The target is small ribosomal subunit protein uS9c from Bryopsidales.

Target sequence: MNIYIGRRKKSIARVKLLTQYKKASIVINNLEYEKYFQFNIYQIDTLLKPFEILNINNLPNLQIKVSGGGLSVQSKACQLAIARFLQTQNSSYRQLLKPKDLLKQDSRNKERRKYGLKKARKAPQFSKR

Starting minibinder: MSKAEKLKESFKEYRKENRKIMRRLKRMGFDKLVDKLNEKLEKIYQEIEEAIEKLKEAEEAEQ

In silico complex, binder last:
Amino acid sequence: MNIYIGRRKKSIARVKLLTQYKKASIVINNLEYEKYFQFNIYQIDTLLKPFEILNINNLPNLQIKVSGGGLSVQSKACQLAIARFLQTQNSSYRQLLKPKDLLKQDSRNKERRKYGLKKARKAPQFSKR
Amino acid sequence: MSKAEKLKESFKEYRKENRKIMRRLKRMGFDKLVDKLNEKLEKIYQEIEEAIEKLKEAEEAEQ
């Protein structure tokens, strides 16, 4: 089986390993992952968390198809799918990934709330983590 | 504490958290990603600073 699925709320992410070429890249819905998440640091950090936990510096060449929900929820769905992929690559990775709460997403909710408090007495004009 | 001062404190924490994430990403070897993210963050920081200043002006005008 070469497709790994992660689900979070209404988001479903499907991860497939692309064969060939050592051009390390994660492609989400035909866009580079940075562009897909609009360079939002928290969503990118969420996506890359499994690699950080496992001390993996060379990203595999992954194709991700994600649908449903907003970008914040989608980043978590992708994270879970990547974690499931990594668990199948090395059984010891399961022990390192399982105790970390990959569903933890404190920063994303705070980012939107903090960024949106521009004029608290009138109407907020910006989004902030 | 005024609303402008509360927003300024939240902004300070936001920058601290962003620096921590950038440090981790740089340690992982994602230097090009970090450079691009910092470029985007500088624009956001500038917008937030302008918003804080306008809120201070609005609070002073209402006093």

All structures and outcomes here are computed predictions, and none has been tested experimentally.

Round 1 makes three binder mutations: Tyr14 to Thr, Glu17 to Tyr and Ile44 to Glu. Tyr14 rests against target Tyr42, Glu17 only grazes it, and Ile44 has no lasting target contact. The result is a large predicted gain, and this design becomes the parent sequence. The binder repositions, with Tyr17 and Asn18 now lying against Tyr42, Thr14 just brushing it, and Glu44 faintly touching target Arg129. Binder Lys40 also gains a hydrogen bond to the backbone of target Gln38. Position 17 may be a better place for a ring, though the mutations cannot be credited separately.

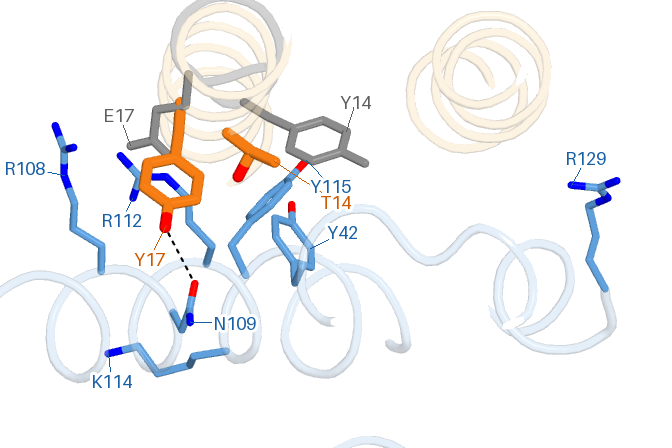
Glu17 to Tyr and Tyr14 to Thr near target Tyr42, with old side chains gray, new ones orange and target residues blue. The close-ups each come from a single predicted structure, whose polar contacts are dashed; the description keeps to bonds found in a majority of the models.

Round 2 changes binder Tyr17, the new partner of target Tyr42, to Ile. The modelled interface deteriorates. Ile17 makes no consistent contact, and binder Asn18 loses its packing against Tyr42, so hydrophobicity alone seems insufficient here.

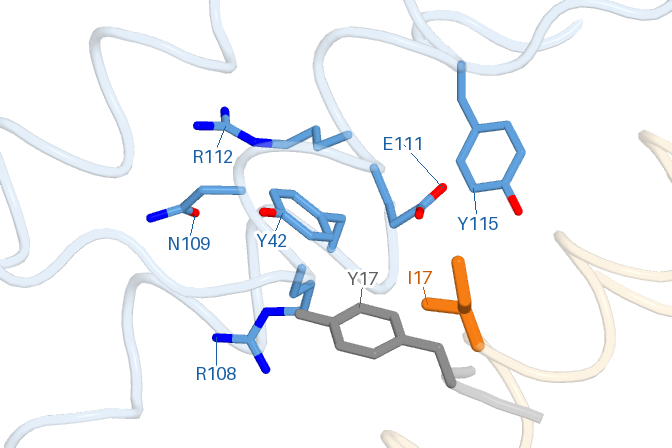
Tyr17 to Ile, with target Tyr42, Arg108 and Asn109.

Round 3 combines Glu13 to Asp, Arg24 to His and Glu44 to Arg in the binder. Glu13 is free of the target, Arg24 forms salt bridges with target Asp45 and Glu52, and Glu44 skims target Arg129. The predicted loss is large, and the binder can no longer be placed reliably. Shorter, mostly neutral histidine probably cannot keep both salt bridges, but the other mutations may share the blame.

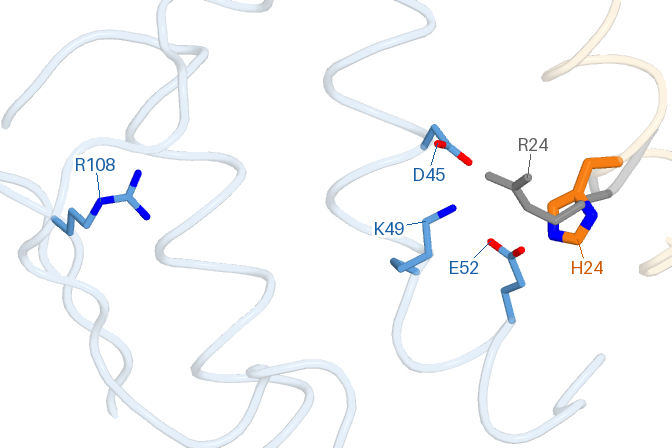
Arg24 to His, with target Asp45, Lys49 and Glu52.

In round 4, the binder takes Leu7 to Phe, Thr14 to Asp and Ile21 to Leu. Leu7 meets target Ala120, Thr14 brushes Tyr42, and Ile21 nestles among Ile41, Tyr42 and Asp45. The predicted effect is strongly negative, leaving no trustworthy arrangement. Reshaping the closely surrounded position 21 is one possible cause.

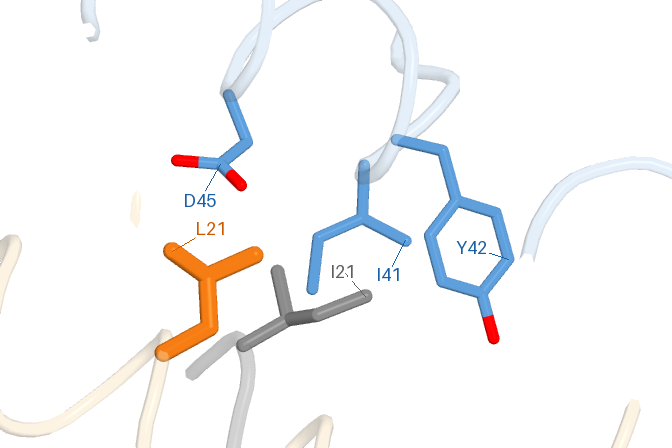
Ile21 to Leu, with target Ile41, Tyr42 and Asp45.

Round 5 tries Met28 to Glu, at a binder position lying against target Phe51 and Glu52. This is predicted to diminish binding sharply, and the placement becomes uncertain. A carboxylate is likely unwelcome between a nonpolar ring and another acid.

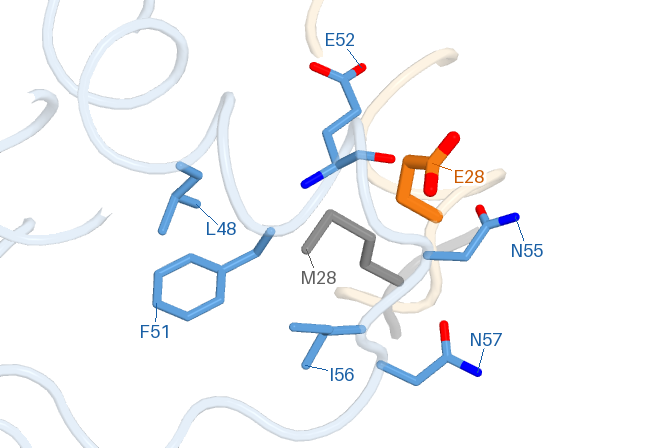
Met28 to Glu, with target Leu48, Phe51 and Glu52.

Round 6 brings Asn18 to His, Met22 to Leu and Met28 to Ala. Binder Asn18 touches target Ile41 and Tyr42, hydrogen bonding to the latter. Met22 contacts Ile41, and Met28 contacts Phe51 and Glu52. Predicted binding is essentially unchanged, so the parent sequence stays. His18 and Leu22 keep the old contacts, while Ala28 retains only Glu52. Position 28 appears to tolerate shrinking better than a negative charge, although gains and losses could be cancelling.

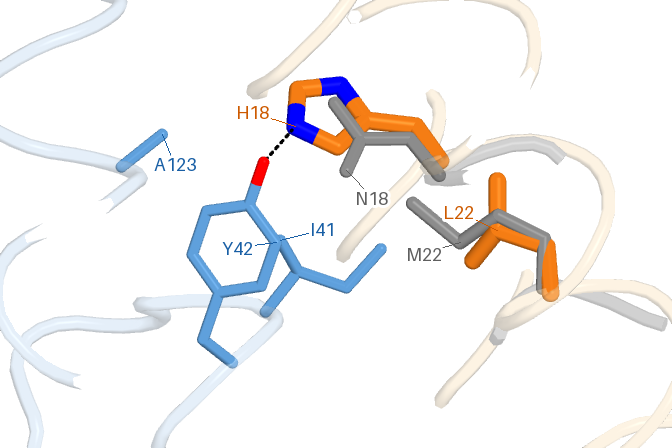
Asn18 to His and Met22 to Leu, with target Ile41 and Tyr42.

Round 7 returns to the binder ring beside target Tyr42 with Tyr17 to Lys. The outcome is a predicted loss. Lysine hardly reaches Tyr42, and binder Asn18 again loses its packing there. Together with the isoleucine result, this suggests that a broad aromatic face helps seat this stretch of helix.

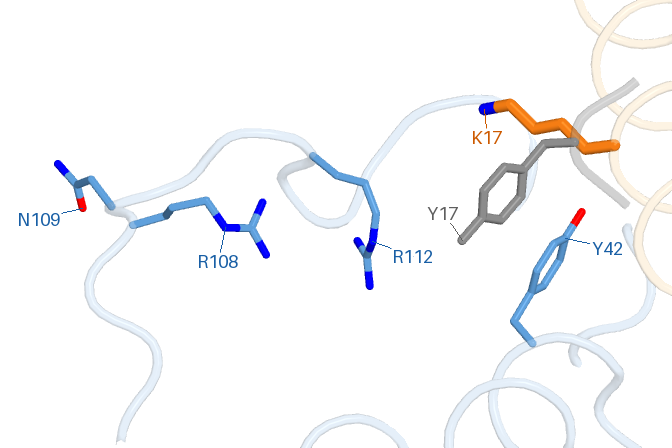
Tyr17 to Lys, with target Tyr42, Arg108 and Arg112.

Round 8 tests Met22 to Leu alone, where the binder meets target Ile41. The modelled interface improves, and the mutation joins the parent sequence. Leu22 has the same partner in a shifted complex, so the contacts offer no clear explanation. The less flexible leucine may fit Ile41 more snugly, a benefit perhaps masked by the accompanying mutations in round 6.

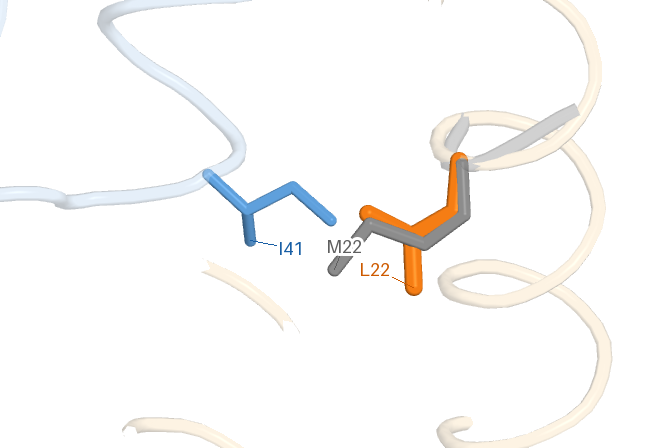
Met22 to Leu, with target Ile41.

Round 9 makes the opposite swap elsewhere, Leu33 to Met. This binder leucine sits against target Glu34 and Ile44. The predicted effect is negative. Methionine keeps both partners and adds target Tyr33 as the binder moves, so an extra contact need not mean a better fit.

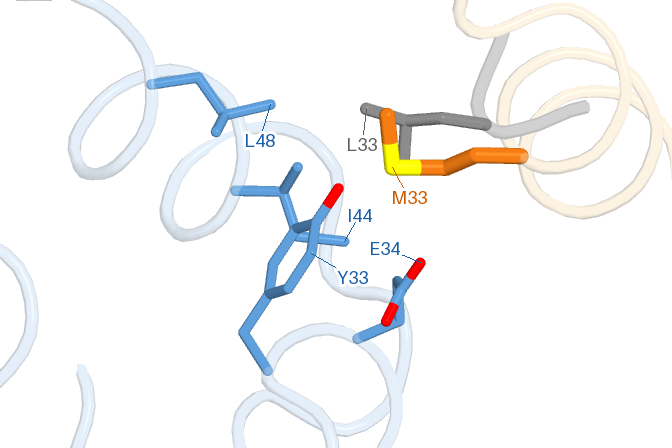
Leu33 to Met, with target Tyr33, Glu34 and Ile44.

Round 10 changes Lys54 to Arg, at a binder position with no regular target partner. The prediction holds about level. Arginine keeps the charge and only skims target Pro124 and Gln125, apparently too lightly to matter.

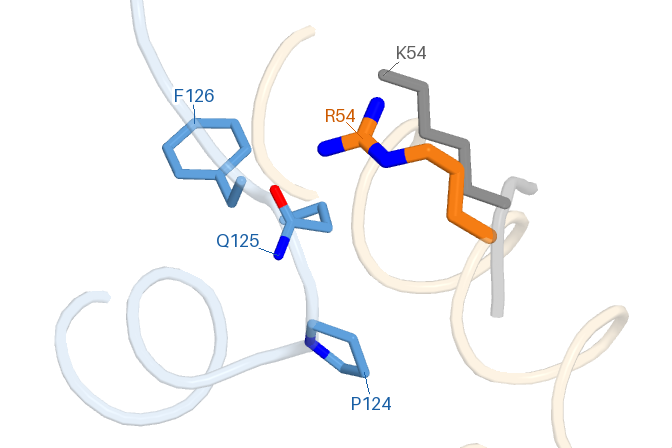
Lys54 to Arg, with target Pro124, Gln125 and Phe126.

In round 11 the mutation is Phe11 to Leu, removing a binder ring that grazes target Leu117. Little changes in predicted binding. Leucine loses that faint contact, which was probably contributing little.

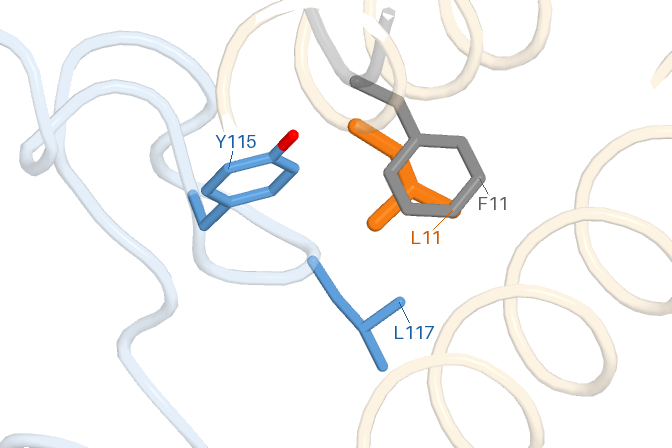
Phe11 to Leu, with target Tyr115 and Leu117.

Round 12 tries Arg24 to Lys. The binder arginine bridges target Asp45 and Glu52, close to the like charge of target Lys49. The predicted effect is neutral. Lysine preserves both salt bridges, suggesting that either long, positive side chain will serve. None of these last three mutations is kept.

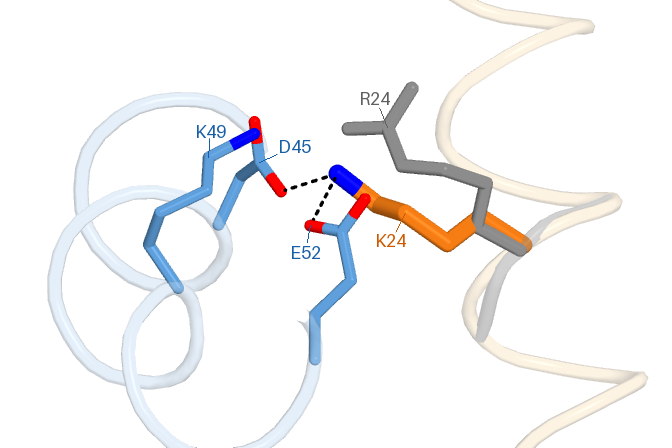
Arg24 to Lys, with target Asp45, Lys49 and Glu52.

Round 13 introduces Lys36 to Trp, where the binder lysine lies along target Phe39. The mutation is predicted to diminish binding. Tryptophan keeps Phe39 and also reaches target Glu34, but gives up a positive charge near that acid, which may outweigh the added surface.

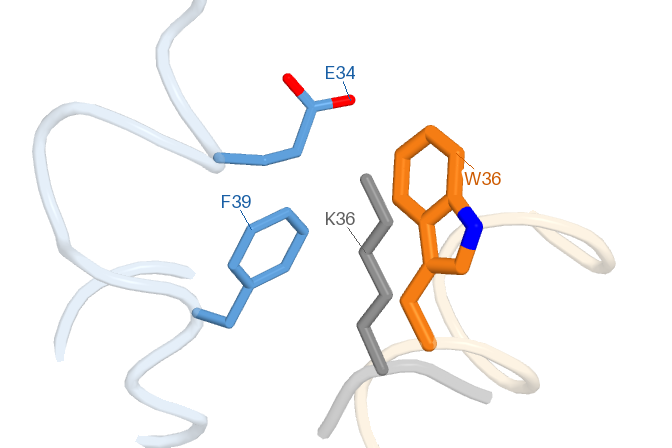
Lys36 to Trp, with target Glu34 and Phe39.

Round 14 moves one binder position along, with Leu37 to Trp. The leucine touches both Phe39 and Ile41 of the target. The modelled interface deteriorates severely, and no dependable complex emerges. The large indole probably overfills a space suited to leucine.

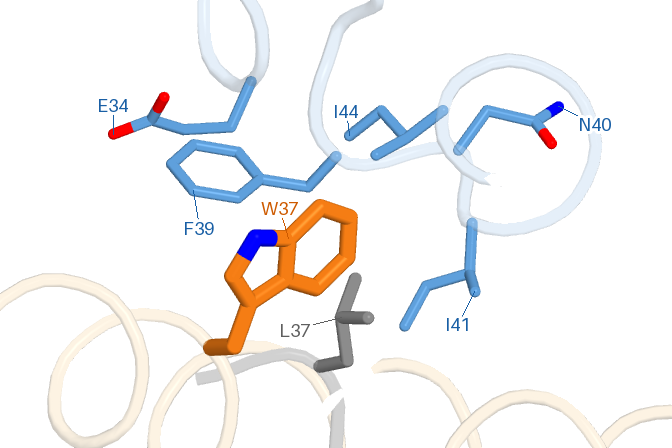
Leu37 to Trp, with target Phe39, Ile41 and Ile44.

Round 15 is Leu41 to Pro, at another binder contact with target Ile41. A large predicted loss follows, with the binder's position left unresolved. Proline lacks the backbone NH needed for helical hydrogen bonding, so it likely distorts the second helix as well as removing leucine's packing.

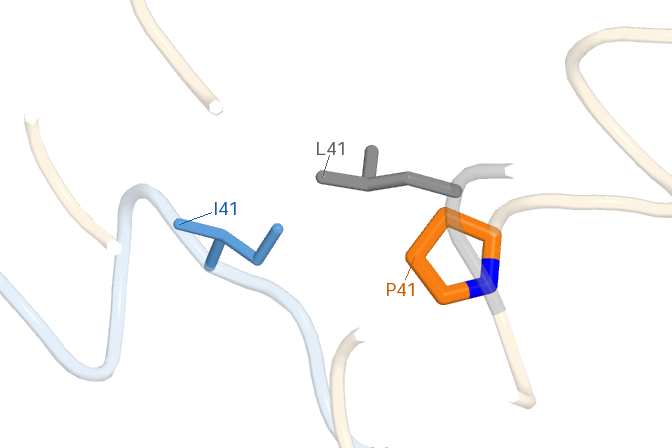
Leu41 to Pro, with target Ile41.

Round 16 groups Leu25 to Ala, Ala51 to Asp and Leu55 to Phe. Binder Leu25 lightly touches target Leu48, while the other two have no stable target contacts. The predicted effect is heavily negative. In the shifted complex, Ala25 loses contact, Asp51 brushes target Arg121 and Lys122, and Phe55 rests on Pro124. These changes hardly explain so large a drop, and the binder's own packing may have suffered.

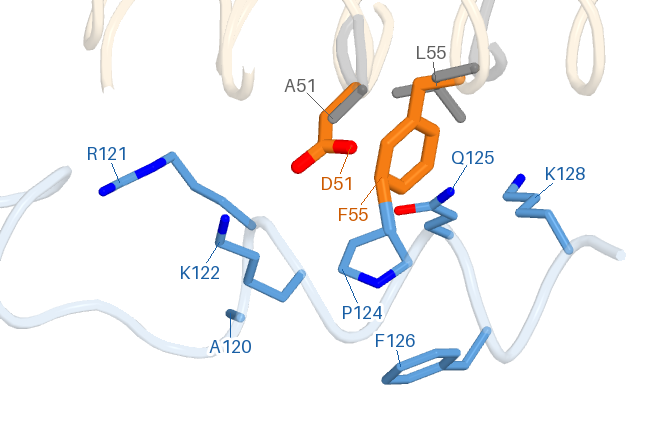
Leu55 to Phe and Ala51 to Asp, with target Arg121, Lys122 and Pro124.

Round 17 revisits the binder lysine beside target Phe39 with Lys36 to Phe. The modelled interface deteriorates. The ring still meets Phe39, but the binder moves and its Leu33 parts from target Glu34. Both aromatics tried here fall short, perhaps because lysine offers flexibility and charge along with its packing.

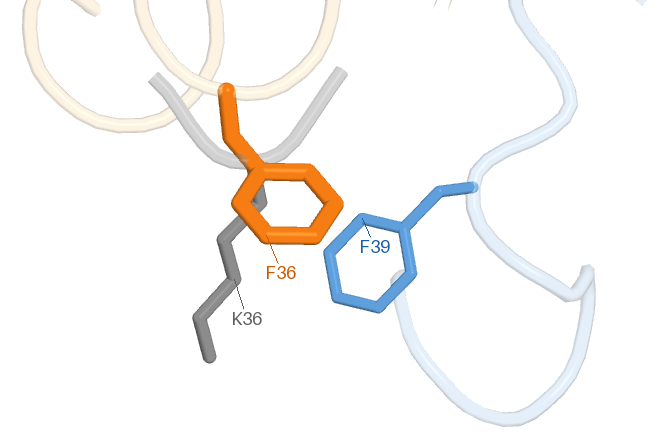
Lys36 to Phe, with target Phe39.

Round 18 changes Asn18 to Glu, at the binder position that touches target Ile41 and hydrogen bonds to Tyr42. This is predicted to boost binding, and the mutation is kept. Glu18 retains those interactions and adds a salt bridge to target Lys114. As the binder resettles, its Ser10, Phe11 and Thr14 come against target Arg113, Leu117 and Lys114, respectively. The longer, charged side chain seems to link the Tyr42 patch to this basic helix.

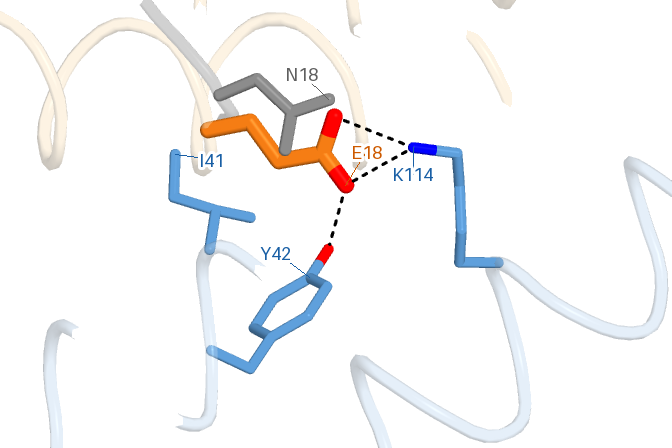
Asn18 to Glu, with target Ile41, Tyr42 and Lys114.

The round 18 design is the best overall, a large predicted gain over the start with a confidently modelled interface. It carries Tyr14 to Thr, Glu17 to Tyr, Asn18 to Glu, Met22 to Leu and Ile44 to Glu.

Final sequence: MSKAEKLKESFKETRKYERKILRRLKRMGFDKLVDKLNEKLEKEYQEIEEAIEKLKEAEEAEQ

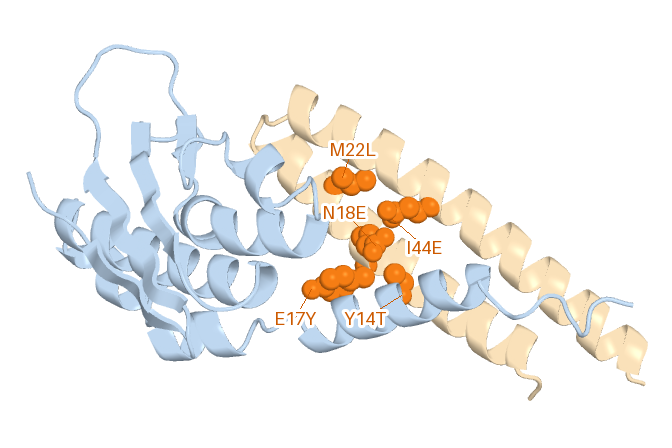
The final complex, with the target pale blue, the binder pale orange and the mutated side chains as orange spheres.

For this target, the predictions favor a binder that covers Phe39, Ile41 and Tyr42 with well-fitted side chains. That means tyrosine at binder position 17, aliphatic residues at 21, 22, 37 and 41, and lysine at 36, with Leu33 against nearby target Ile44. They also favor complementary charges on either side: arginine or lysine at 24 for target Asp45 and Glu52, and glutamate at 18 for target Lys114. In the final model, binder Glu44 and Glu47 extend this pairing to target Lys114, Lys118 and Arg121, though neither was tested alone.

The predictions disfavor losing the ring at binder position 17, an acid at 28, methionine at 33, aromatics at 36, tryptophan at 37 and proline within the second helix.